A nanobody against an actinomycete beta/gamma crystallin

A phenylalanine on a loop of the target, a beta/gamma crystallin from Actinomycetes, lay against both the framework and CDR3 of the starting nanobody. All structures and outcomes described here were computed, and none was measured.

Target sequence, possibly one domain of the protein: MRRTATALGCLALATALPVASAAPAQAAQGTLTVGFQRFENPSGCYTASLWPMSVQNDADTRAVVYSGPDCTGEQVGVVEPGESGVFEFGTSVRID

Starting nanobody: EVQLVESGGGLVQAGGSLRLSCVASGIIDPNGFMAWYRQPPGNERDWVATIFKTRTFYADSVKGRFTVSRDNAKNTLYLQMNSLEPEDTATYYCWDQKNQIWGQGTLVTVSS

That residue, Phe36, met the nanobody's Tyr37, Trp95, Gln100 and Trp102 (numbered sequentially, without an antibody scheme). The target also offered nonpolar surface at Leu50, Trp51, Pro52 and Val86, alongside polar and charged side chains. Each round mutated the best design so far, called the template.

Round 1. The nanobody received glycine in place of Thr54, asparagine in place of Gln97 and serine in place of Gln100. Thr54 had no steady partner, while the glutamines hydrogen-bonded to target Ser54 and Gly35, respectively. The modelled interaction became much weaker, with no reliable pose. Shorter side chains may have missed those bonds, though no single mutation could be blamed.

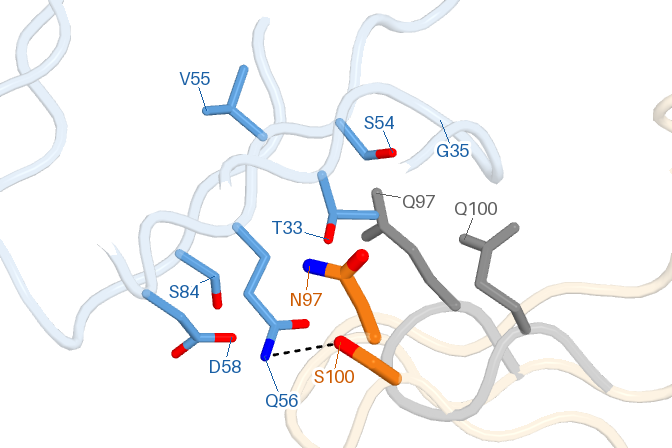
Asparagine in place of Gln97 and serine in place of Gln100 (old side chains gray, new orange), with target Thr33, Gly35 and Ser54 (blue). The close-ups each come from a single predicted structure, whose polar contacts are dashed; a bond that most other predictions lack is treated as absent in the text.

Round 2. Phenylalanine stood in place of CDR3's Trp95, which had rested against target Gly35, Phe36 and Leu50. This greatly weakened the modelled interaction. The smaller ring kept only Phe36, and contacts elsewhere lapsed, suggesting that the indole's breadth helped seat the binder.

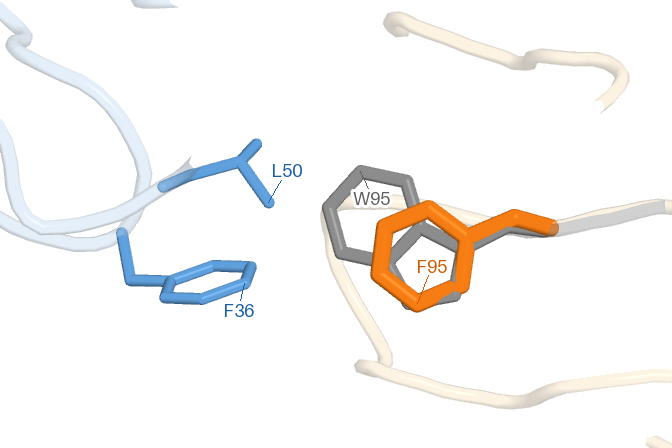
Phenylalanine in place of Trp95 near target Phe36 and Leu50, with the old binder overlaid on the new pose.

Round 3. Threonine was tried in place of Lys98, which touched target Gln56 and hydrogen-bonded through its backbone to target Arg38. The modelled interaction was far weaker, and the pose uncertain. A short, branched side chain probably lacked the necessary reach.

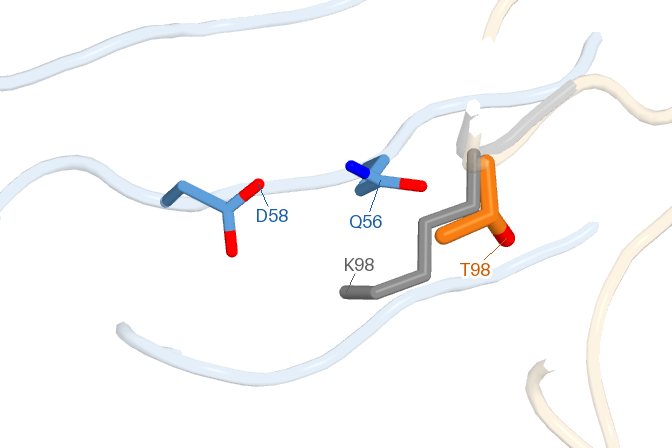
Threonine in place of Lys98, overlaid on the template's pose near target Gln56 and Asp58.

Round 4. CDR2 took asparagine in place of Arg55, which formed a salt bridge with target Glu88 and a hydrogen bond to the backbone of target Val86. A much weaker modelled interaction followed, without a dependable pose. Short, neutral asparagine presumably could not supply those links.

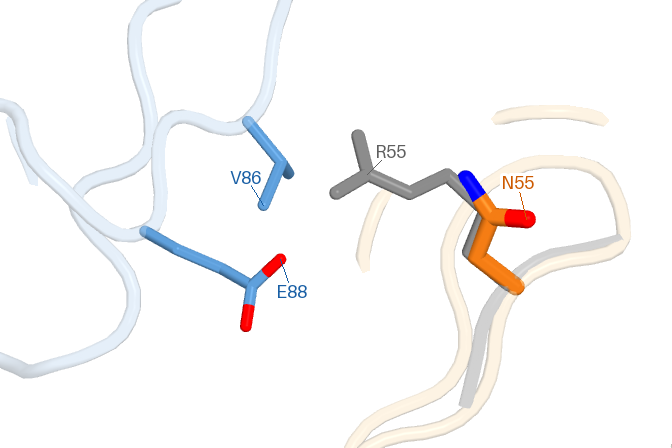
Asparagine in place of Arg55, overlaid near target Val86 and Glu88.

Round 5. The mutation was arginine in place of Lys98, the partner of target Arg38 and Gln56. The modelled interaction grew stronger, and this design became the template. Arginine kept both contacts and added a salt bridge to target Asp58, probably because its guanidinium group reached farther than lysine's amine.

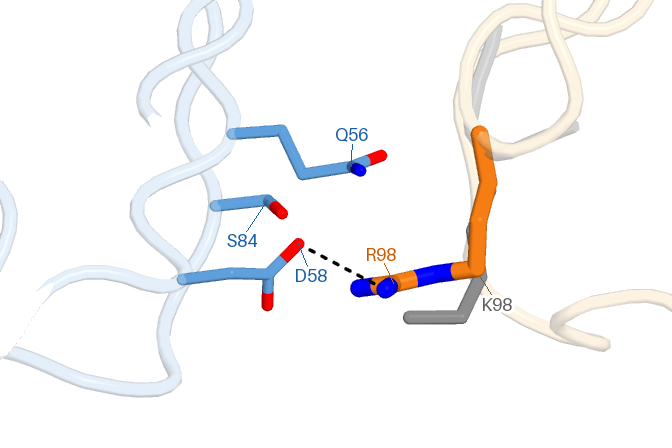
Arginine in place of Lys98, with target Gln56, Asp58 and Ser84.

Round 6. Lysine went in place of CDR2's Phe52, which lay across target Ser84, Gly85 and Val86. The modelled interaction weakened sharply, and the binder could not be placed reliably. Glycine leaves a strand's backbone exposed, a surface likely better suited to a flat ring than a flexible, charged chain.

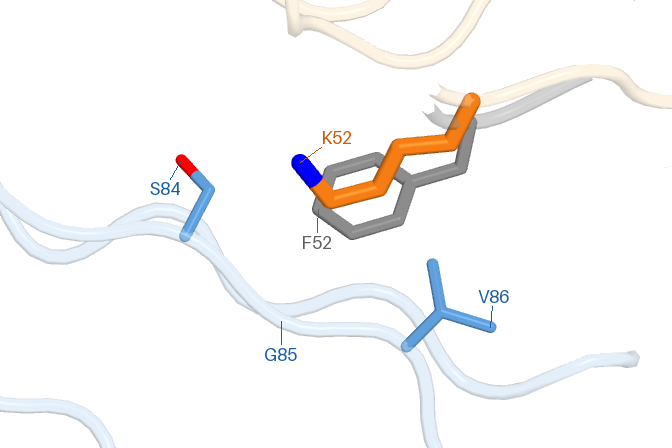
Lysine in place of Phe52, overlaid near target Ser84, Gly85 and Val86.

Round 7. This round combined isoleucine in place of Phe33, leucine in place of Thr50 and glutamate in place of Gln100. On the target, Phe33 had touched Leu50, Ser54 and Val86; Thr50 had grazed Pro52; and Gln100 had engaged Gly35, Phe36 and Arg38. The modelled interaction came out far weaker. The new leucine reached Val86, but isoleucine lost target Leu50 and glutamate kept only Arg38. Binder Trp95 and Arg98 also lost contacts, so the damage may have been cumulative.

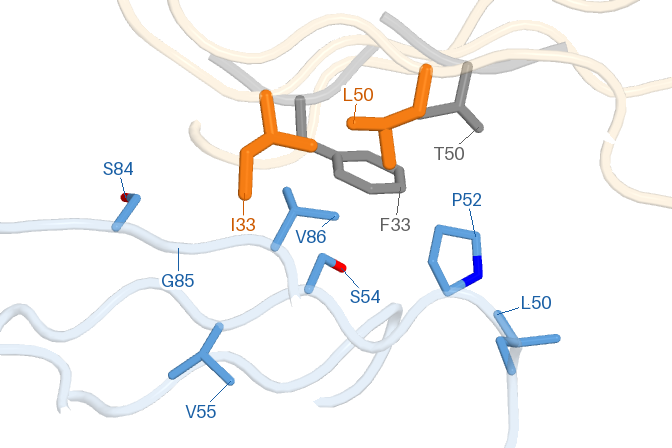
Isoleucine in place of Phe33 and leucine in place of Thr50, with target Leu50, Pro52, Ser54 and Val86.

Round 8. The binder carried tryptophan in place of Phe52, methionine in place of Phe57 and asparagine in place of Arg98. On the target, Phe52 had covered the Gly85 strand; Phe57 had met Trp51, Pro52, Val86 and Glu88; and Arg98 had paired with Asp58. The modelled interaction was much weaker, leaving no trustworthy pose. Losing arginine's charge was one plausible cause among several.

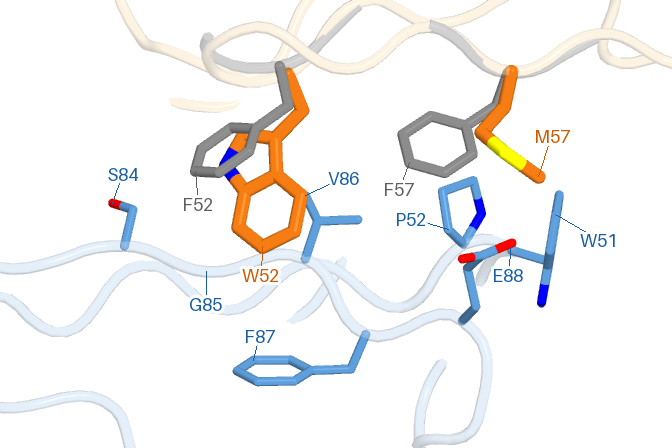
Tryptophan in place of Phe52 and methionine in place of Phe57, overlaid near target Trp51, Pro52, Gly85 and Glu88.

Round 9. CDR1 received valine in place of Phe33, which contacted target Leu50, Ser54 and Val86. The modelled interaction was essentially unchanged, and the template stayed. Valine kept Ser54 and Val86, and binder Gln97 gained packing against Ser54, but binder Trp95 lost Leu50 and Arg55 lost its salt bridge. The contacts did not explain this tolerance.

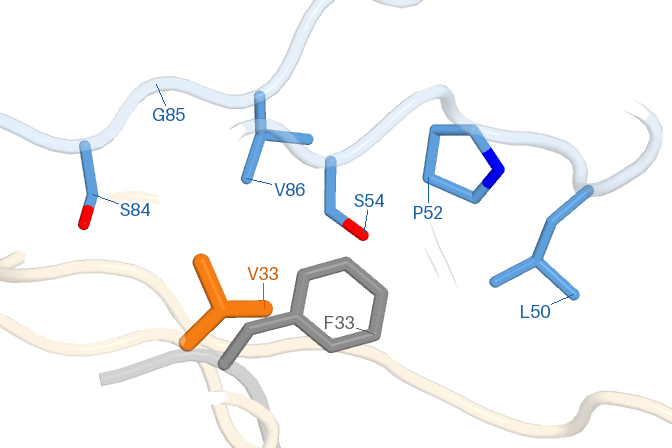
Valine in place of Phe33, with target Leu50, Ser54 and Val86.

Round 10. Serine was put in place of Thr50, which only brushed target Pro52. A stronger modelled interaction made this the new template. Serine had no steady contact, but binder Phe33 now reached Pro52 and Gln97 settled against target Ser54. Removing a methyl group perhaps allowed a closer fit.

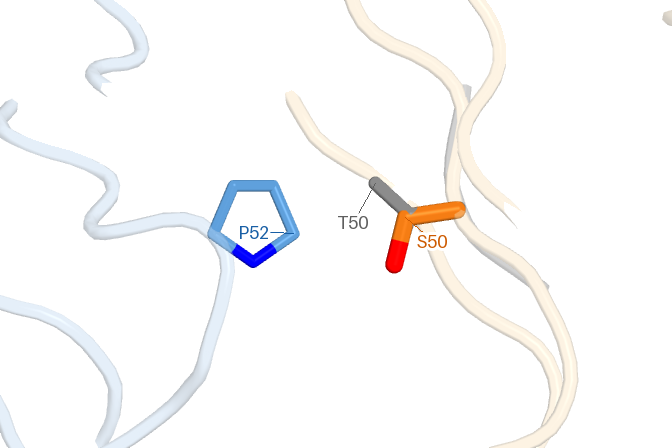
Serine in place of Thr50, with target Pro52.

Round 11. Valine again stood in place of Phe33, whose ring now met target Pro52 besides Leu50, Ser54 and Val86. This time the modelled interaction became far weaker, with no credible pose. Serine at binder position 50 had apparently made the fit depend more on the ring.

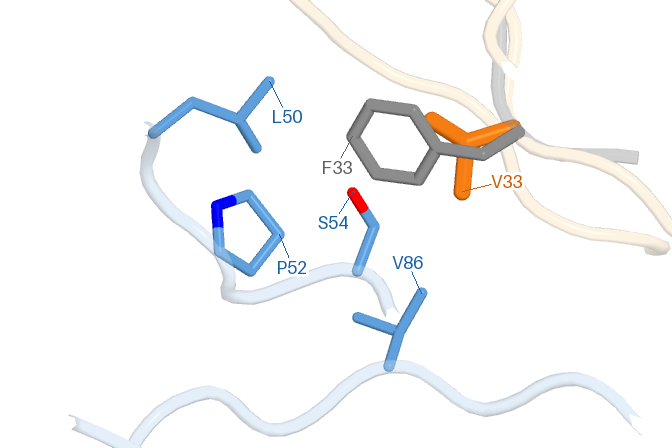
Valine in place of Phe33, overlaid near target Leu50, Pro52, Ser54 and Val86.

Round 12. CDR3 took methionine in place of Gln97, lysine in place of Arg98 and alanine in place of Gln100. The old residues had made polar links to target Gly35, Arg38, Ser54 and Asp58. The modelled interaction weakened greatly, and the pose was unresolved. Reversing round 5 and removing both amides may each have contributed.

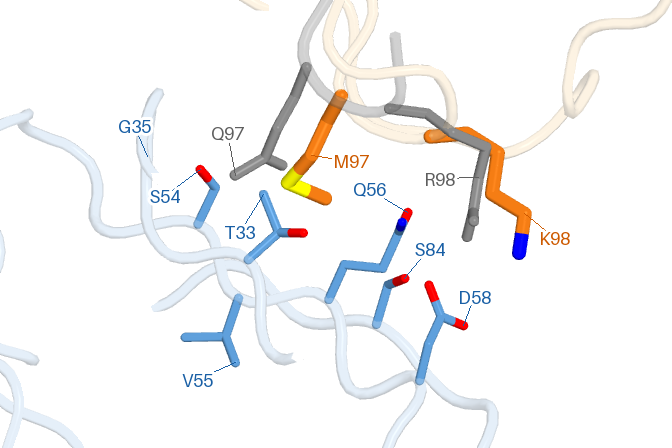
Methionine in place of Gln97 and lysine in place of Arg98, with target Gly35, Ser54, Gln56 and Asp58.

Round 13. The mutations were tyrosine in place of Phe33, lysine in place of Arg55 and leucine in place of Phe57. Both rings had touched target Pro52 and Val86, while arginine paired with target Glu88. The modelled interaction proved much weaker. Without a reliable pose, the effects of an added hydroxyl, a shorter cation and a lost ring could only be guessed.

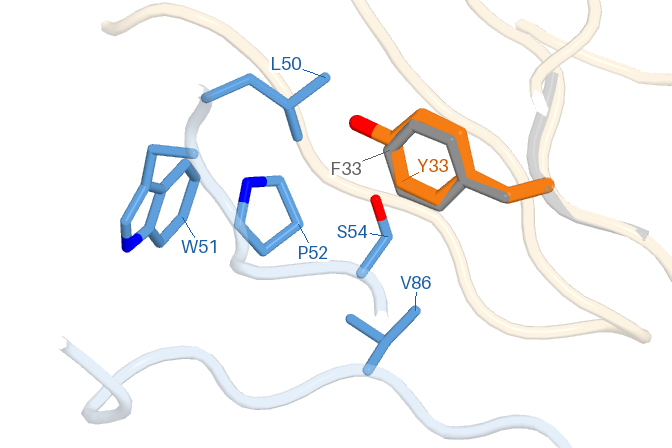
Tyrosine in place of Phe33, overlaid near target Leu50, Pro52, Ser54 and Val86.

Round 14. The binder received tryptophan in place of Phe57, serine in place of Asn99 and leucine in place of Gln100. On the target, Phe57 had met Trp51, Pro52, Val86 and Glu88; Asn99 had skimmed Arg38; and Gln100 had bonded to Gly35 while touching Phe36 and Arg38. The modelled interaction strengthened, and all three mutations entered the template. Tryptophan and leucine preserved the packing, while serine had no steady partner. A new hydrogen bond from tryptophan to Glu88 may have helped offset the lost Gly35 bond and another between binder Arg55 and target Val86, but no mutation was tested alone.

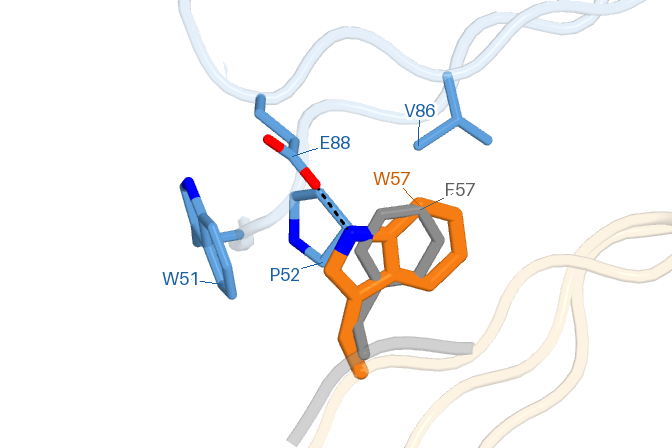
Tryptophan in place of Phe57, with target Trp51, Pro52, Val86 and Glu88.

Round 15. Leucine was tried in place of Phe52, the ring over target Ser84, Gly85 and Val86. The result was a far weaker modelled interaction and an uncertain pose. Hydrophobicity alone seemed insufficient here.

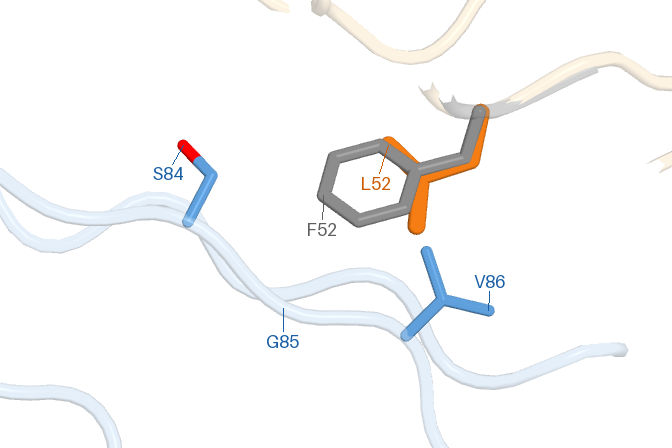
Leucine in place of Phe52, overlaid near target Ser84, Gly85 and Val86.

Round 16. Threonine went in place of Phe52, against the same target strand. The modelled interaction weakened steeply, and no dependable pose emerged. A small, branched side chain probably covered too little of the strand.

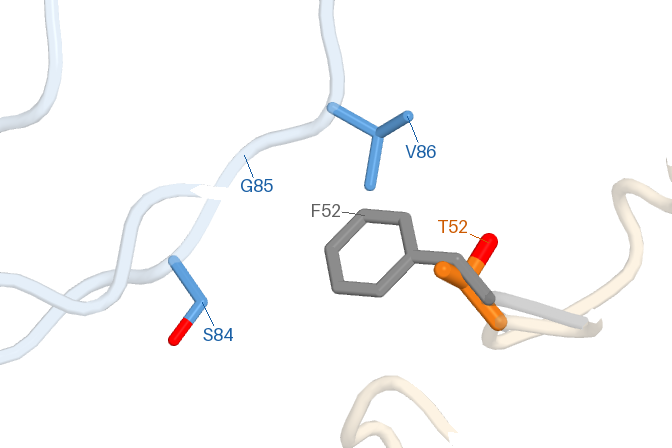
Threonine in place of Phe52, overlaid near target Ser84, Gly85 and Val86.

Round 17. With serine in place of Phe52, again facing target Ser84 through Val86, the modelled interaction was much weaker. The pose was undetermined, consistent with a need for the ring's broad face.

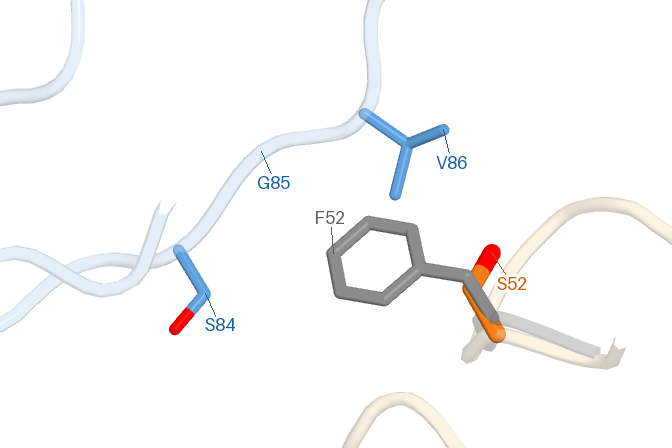
Serine in place of Phe52, overlaid near target Ser84, Gly85 and Val86.

Round 18. CDR1 took leucine in place of Phe33, which spanned target Leu50, Pro52, Ser54 and Val86. The modelled interaction got weaker. Leucine retained only Ser54 and Val86, suggesting that it could not match the ring's reach to the target's loop.

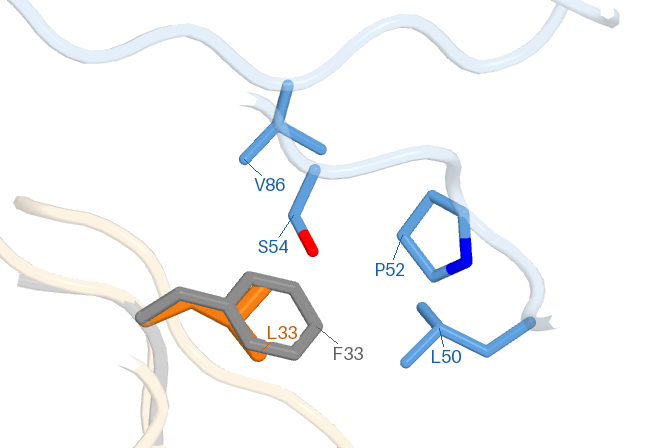
Leucine in place of Phe33, with target Leu50, Pro52, Ser54 and Val86.

The best design came from round 14, with a modelled interaction far stronger than at the start. It carried the new residues Ser50, Trp57, Arg98, Ser99 and Leu100.

Final nanobody: EVQLVESGGGLVQAGGSLRLSCVASGIIDPNGFMAWYRQPPGNERDWVASIFKTRTWYADSVKGRFTVSRDNAKNTLYLQMNSLEPEDTATYYCWDQRSLIWGQGTLVTVSS

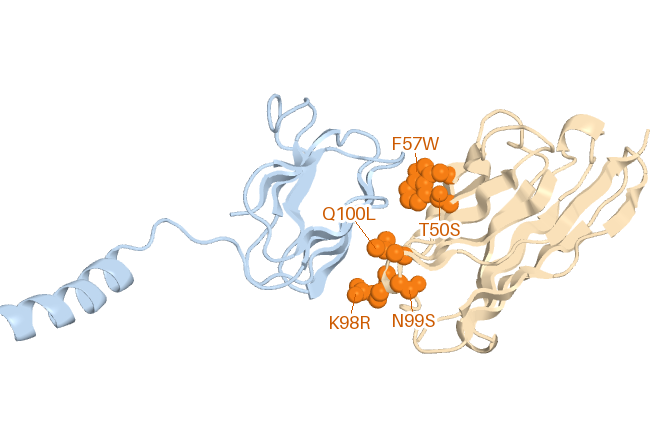
The final complex, with the target pale blue, the binder pale orange and side chains that differ from the start as orange spheres.

The predictions favored broad aromatic side chains on the binder: Phe52 over the target's Gly85 strand, Trp95 against target Phe36 and Leu50, and Phe33 beside target Pro52, especially once binder position 50 was serine. They also favored long cations, with Arg55 facing target Glu88 and Arg98 facing target Asp58. Support for binder Trp57, Leu100 and the hydrogen-bonding Gln97 came only from combined mutations. The changes to avoid, by these predictions, were shrinking Trp95, giving up the rings of Phe33 or Phe52, and putting short, neutral residues in place of either arginine.